The target is a type II toxin-antitoxin system VapC family toxin from Hymenobacter.

Target sequence: MSPTLLDTDTLSLLLRQQPTVDSRAYEYMQVQGVLQFSIITYYESLSGLLYRDARQQLRQFQQLVALHEIVPLTTESVAISARIEADLRSRGQSIGPTDTLIAGIALANNLQLATNNTRHFSRIEGLQLVNWTQ

Starting nanobody, numbered sequentially along the chain: QVQLVESGGGLVQAGGSLRLSCAASGYTEDIAIMGWFRQAPGKEREGVAAMYIIIGWRLYADSVKGRFTISRDKGKNTVYLQMDSLKPEDTATYYCAARDLGKTARKYAHWGQGTQVTVSS

Folding the sequences together gives this model.
Amino acid sequence: MSPTLLDTDTLSLLLRQQPTVDSRAYEYMQVQGVLQFSIITYYESLSGLLYRDARQQLRQFQQLVALHEIVPLTTESVAISARIEADLRSRGQSIGPTDTLIAGIALANNLQLATNNTRHFSRIEGLQLVNWTQ
Amino acid sequence: QVQLVESGGGLVQAGGSLRLSCAASGYTEDIAIMGWFRQAPGKEREGVAAMYIIIGWRLYADSVKGRFTISRDKGKNTVYLQMDSLKPEDTATYYCAARDLGKTARKYAHWGQGTQVTVSS
Repeated sequence: MSPTLLDTDTLSLLLRQQPTVDSRAYEYMQVQGVLQFSIITYYESLSGLLYRDARQQLRQFQQLVALHEIVPLTTESVAISARIEADLRSRGQSIGPTDTLIAGIALANNLQLATNNTRHFSRIEGLQLVNWTQ
Repeated sequence: QVQLVESGGGLVQAGGSLRLSCAASGYTEDIAIMGWFRQAPGKEREGVAAMYIIIGWRLYADSVKGRFTISRDKGKNTVYLQMDSLKPEDTATYYCAARDLGKTARKYAHWGQGTQVTVSS
């Protein structure tokens, strides 16, 4: 399996132990060693868990953080995100700002993106997508 | 040092069941994941099942989902692999492995010697 960045929704399904996503994550880890998710996904996941006071899921999330990789924002990834946003806006096809930031991180690091929101991310040229729900 | 000892392997007929055990001893406080791998002759070693020790999260390879169950003894560093509805293609040497807590632990660092499982048709 190719190096892959998990989006926020895919990580959420993993935390809820969805059987198909869990199997894909396990298969991925046998090849790549660790899961990878962006600093944007870290923020979105942590803020949601804290808001809901979801103590069990927060424990699970913290163990994942301790055992896996967070991929940071960089000047390079943000520049890529800015070009994506400008291009999509010129075509009337803007996606949310966190999604463009996640895509920039994936592209800057030569990662494909695991997502089930293929409508938004398919608009981004050069971004390889996989869907771990299938 | 962590030592892992597998037991429970053997010969069983197709459709039968077997239960493997893996006892961890030594300095086990930093073990975060314990898992089962298998390797048939001439094949790559493959993961079968794994458990996050602290939170009890369980993961399975698609080829064994619904037939195999990983579990652990509460209060002990022993994990089990209950193998039901066994098929000849499950024939392999089964290894217990453990991965330590920590950002640099990308691989399972501790391995048992393996136990043979043979499923006859």

All structures and binding outcomes here were predicted from models of the interface, not measured.

## Mutant 1: W57L

W57L, in the binder's CDR2, was predicted to diminish binding. Trp57 had rested against the target's Leu14, Gln17 and Leu64, whereas leucine kept only Gln17. The smaller side chain probably left a hydrophobic patch poorly covered. Elsewhere, binder Ala61 met target Tyr26 and binder Asp62 formed a salt bridge with target Arg24, but these gains did not compensate. The starting design remained the template.

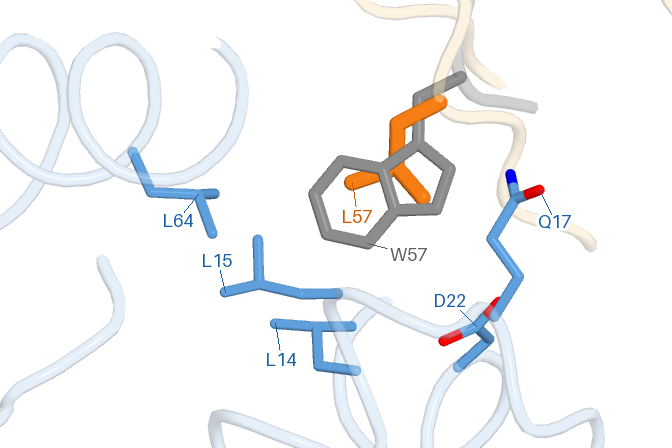
W57L near target Leu14, Leu15, Gln17, Asp22 and Leu64, with the old side chain gray, the new one orange and target residues blue. In every panel, a dashed line is a polar contact in that particular model; the text goes by what most predictions agree on, which may be fewer bonds.

## Mutant 2: W57T

With W57T, the design ranked far worse, and the model could no longer place the binder reliably. Threonine is short, branched and partly polar, so it presumably could not span the target surface from Leu14 to Leu64 as the indole ring had. Trp57 stayed.

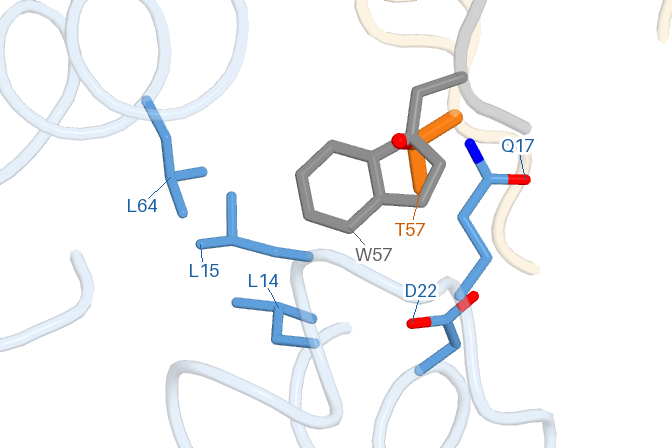
W57T with target Leu14, Leu15, Gln17, Asp22 and Leu64.

## Mutant 3: Y52R

The CDR2 edit Y52R underperformed badly in silico. Binder Tyr52 had lain against the target's helical Gln63 and Leu67 while hydrogen bonding to His68. Arginine gave no dependable model of the complex. A flexible, charged side chain was likely a poor substitute for a flat ring beside a leucine, and the edit was dropped.

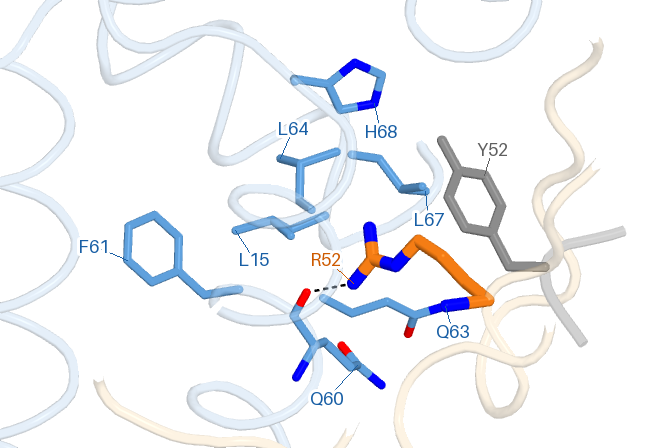
Y52R among target Leu15, Gln60, Phe61, Gln63, Leu64, Leu67 and His68.

## Mutant 4: D100S

D100S, in CDR3, left predicted binding about the same. Binder Asp100 had only grazed target Leu67, and serine made no lasting contact, so the acidic group apparently contributed little. Binder Ile54 picked up target Gln63 and binder Trp57 reached target Leu15, without a net benefit. The template was unchanged.

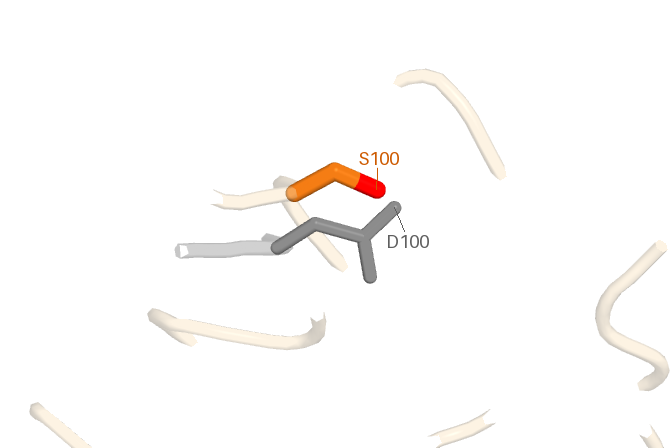
D100S, with no target residue close enough to draw.

## Mutant 5: Y52K

Y52K was predicted to diminish binding sharply. Tyrosine's contacts with target Gln63, Leu67 and His68 gave way to an uncertain binding mode. Lysine can donate hydrogen bonds, but like arginine it brings a charge and lacks a ring, which suggested that a polar tip alone was insufficient. The template kept Tyr52.

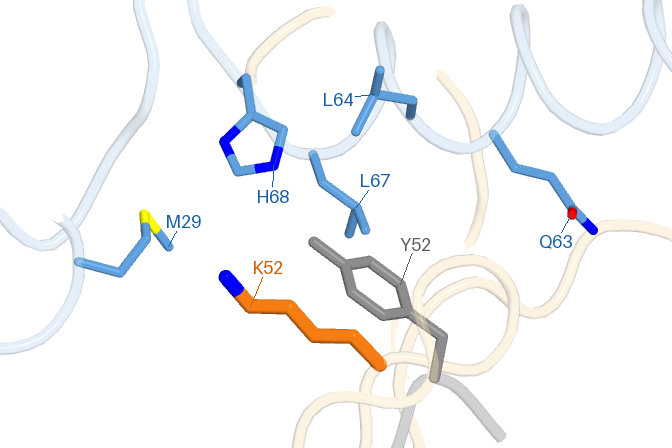
Y52K beside target Met29, Gln63, Leu64, Leu67 and His68.

## Mutant 6: Y52F

The conservative edit Y52F ranked far worse and was discarded. Phenylalanine retained the ring and removed only the hydroxyl, yet the complex could not be modelled with confidence. That pointed to the hydrogen bond with target His68 as important. Taken with the arginine and lysine mutants, it suggested that this site needed both a ring against target Leu67 and a well-placed hydroxyl.

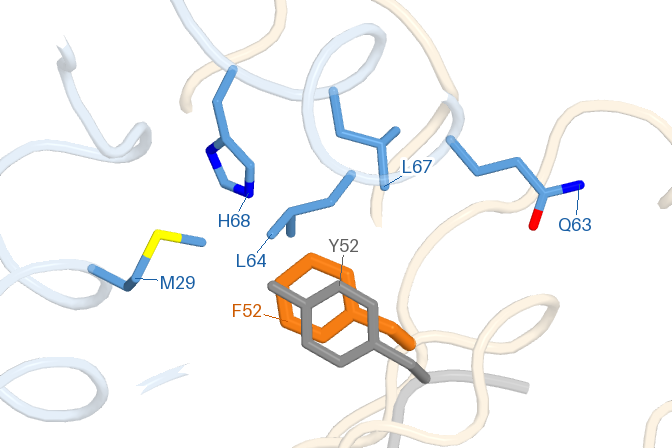
Y52F beside target Met29, Gln63, Leu64, Leu67 and His68.

## Mutant 7: K107F

K107F, in CDR3, was predicted to boost binding. Binder Lys107 had made no persistent contact, while phenylalanine settled against Gly33 in a target loop. Glycine has no side chain, leaving backbone accessible to a flat ring, and this added contact plausibly explained the gain. The mutant became the template.

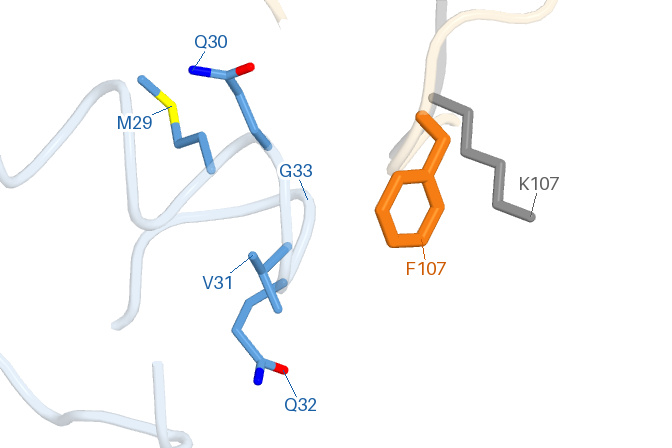
K107F next to target Met29, Gln30, Val31, Gln32 and Gly33.

## Mutant 8: F107N

F107N fell far below the new template in silico. The ring that had covered target Gly33 was replaced by a small polar amide, and no reliable placement of the binder emerged. Losing that contact did not fully explain so large a drop, since the earlier lysine had been tolerated without it. Phe107 was retained.

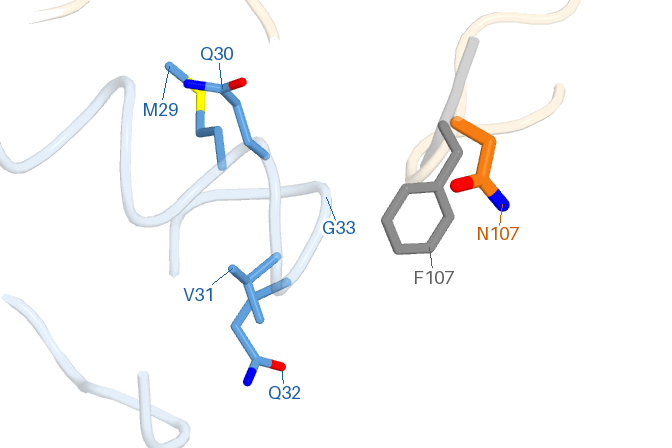
F107N next to target Met29, Gln30, Val31, Gln32 and Gly33.

## Mutant 9: L101S

Another CDR3 edit, L101S, outperformed the template in silico. Binder Leu101 had pressed against target Leu67, which serine merely brushed, and a salt bridge appeared between binder Asp62 and target Arg24. The local contacts alone did not explain the gain. Removing bulk may have let the binder seat itself better, with Ala32, Tyr52 and other binder residues already around target Leu67. Ser101 was carried forward.

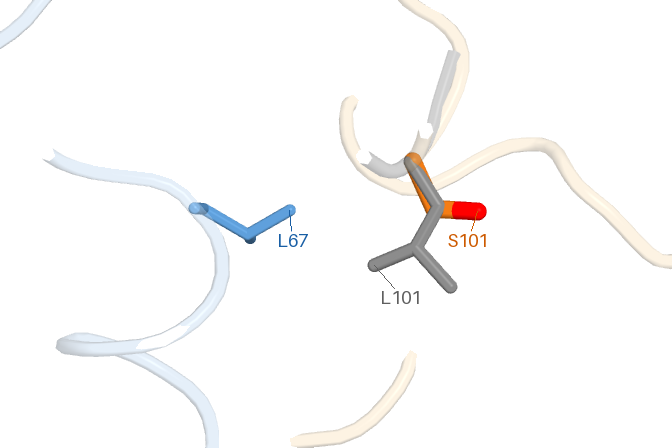
L101S with target Leu67.

## Mutant 10: S101G

S101G made no appreciable difference to the ranking. Glycine, like serine, only skimmed target Leu67. The serine hydroxyl therefore seemed dispensable, and small size was the likelier advantage over leucine. The template kept Ser101.

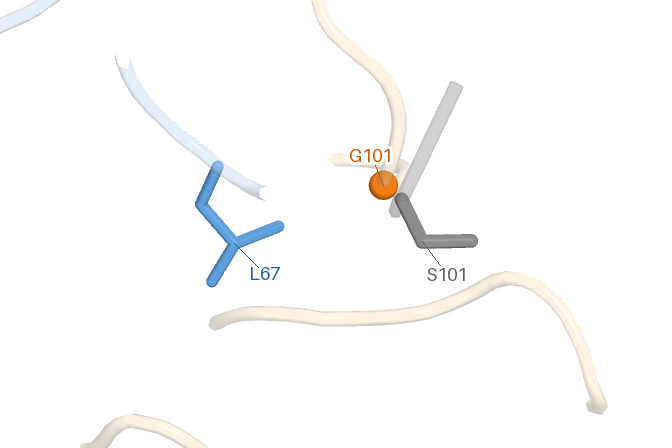
S101G with target Leu67.

## Mutant 11: W57F

In CDR2, W57F ranked better than the template. There, Trp57 had contacted target Leu14, Gln17 and Leu64 and also hydrogen bonded to Gln17. Phenylalanine gave up that bond and nestled against target Leu15, Gln17 and Gln60 instead.

Set against the leucine and threonine mutants, this suggested that an aromatic face mattered more than the indole's hydrogen bond. The smaller ring may simply have fitted better between the target's helices. Phe57 joined Ser101 and Phe107 in the template.

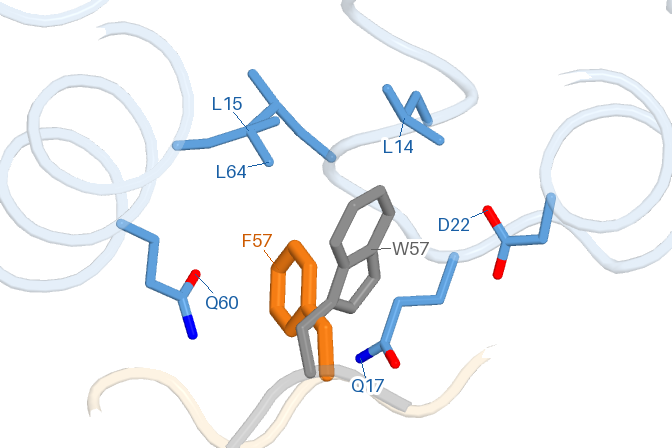
W57F among target Leu14, Leu15, Gln17, Asp22, Gln60 and Leu64.

## Mutant 12: T28I

Predicted binding held steady with T28I, in CDR1. Neither threonine nor isoleucine engaged the target consistently, so the extra hydrophobic surface apparently had nothing to cover. The edit was not kept.

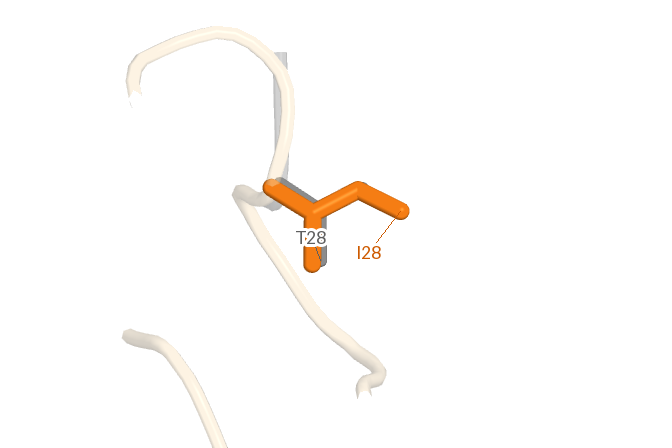
T28I, with no target residue close enough to draw.

## Mutant 13: R58T

R58T, in CDR2, ranked level with the template. Binder Arg58 had made only glancing contact with target Gln17 and Asp22, while Thr58 formed a hydrogen bond to Gln17 through its backbone. That bond brought no clear gain, and the arginine's charge seemed to have counted for little despite the nearby aspartate. Arg58 stayed.

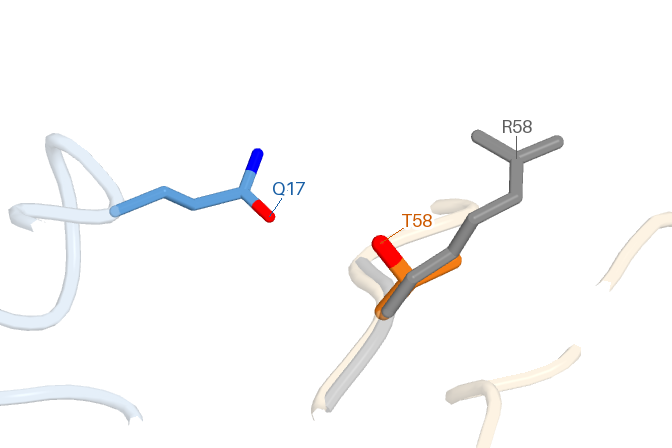
R58T with target Gln17.

## Mutant 14: A32G

The CDR1 edit A32G performed much like the template in silico. Removing the methyl group reduced a snug contact with target Leu67 to a faint one. Binder Tyr52 gained packing against target His68, while the salt bridge from binder Asp62 to target Arg24 disappeared. These changes may have balanced out, or each may have been minor. The template kept Ala32.

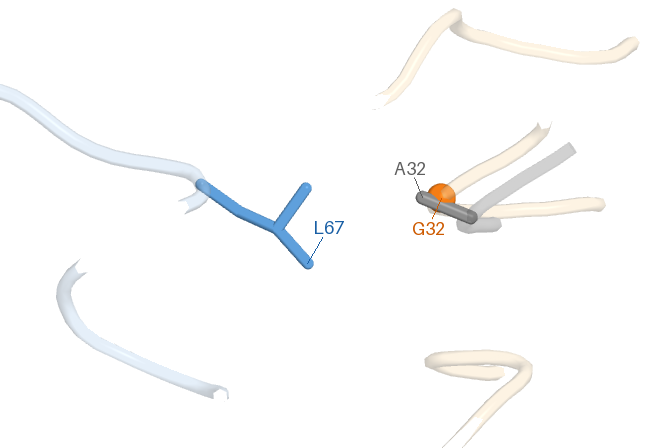
A32G with target Leu67.

## Mutant 15: A109S

A109S, in CDR3, was predicted neither to boost nor to diminish binding. Alanine had no regular contact with the target, and serine's hydroxyl found no partner there either. The edit was left out.

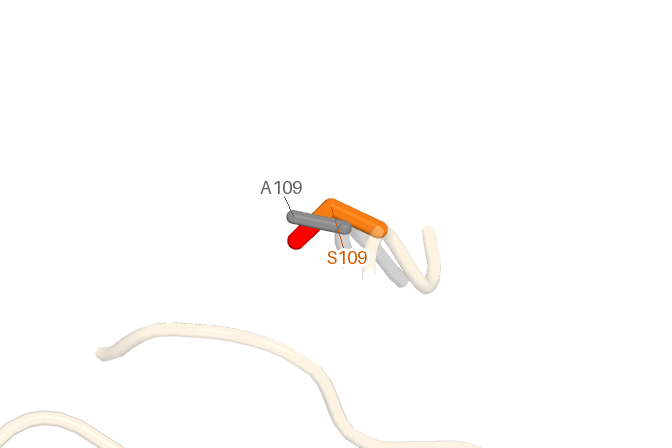
A109S, with no target residue close enough to draw.

## The overall best design

The best design was mutant 11, carrying K107F, L101S and W57F. It ranked far better than the starting nanobody, and its interface was modelled with confidence.

Final sequence: QVQLVESGGGLVQAGGSLRLSCAASGYTEDIAIMGWFRQAPGKEREGVAAMYIIIGFRLYADSVKGRFTISRDKGKNTVYLQMDSLKPEDTATYYCAARDSGKTARFYAHWGQGTQVTVSS

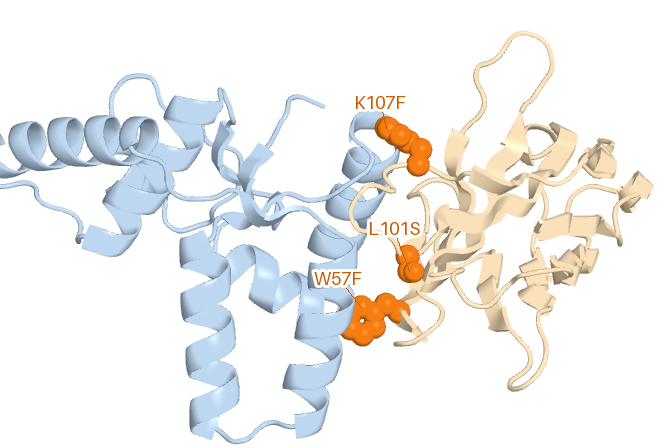
The whole final complex, with the target pale blue, the binder pale orange and side chains that differ from the start as orange spheres.

## What this target wants from a binder

The predictions favored aromatic side chains at binder positions 52, 57 and 107. Position 52 needed tyrosine, which in the final model lay against target Leu64 and Leu67 and hydrogen bonded to His68. Position 57 did best with phenylalanine against target Leu15, Gln17 and Gln60, with tryptophan next. At 107, phenylalanine covered target Gln32 and Gly33. Position 101, beside target Leu67, was better small, as either serine or glycine.

Other contacts supported the modelled interface but were not tested by edits. In CDR2, Ile54 and Ile55 met target Gln63, and Ala50 and Leu59 met target Tyr26. The framework backbone at 47 to 49 hydrogen bonded to target Tyr26 and Gln30, while binder Asp62 and Lys65 bonded to target Ser23. In CDR3, Arg99 reached the backbone of target Leu67, and Arg106 formed a salt bridge with target Glu69.

The predictions argued against arginine, lysine or even phenylalanine at binder position 52, leucine or threonine at 57, asparagine at 107 and the bulk of leucine at 101. The edits tried at 28, 32, 58, 100 and 109 offered no predicted gain, and a new hydrogen bond or salt bridge did not by itself ensure a better ranking.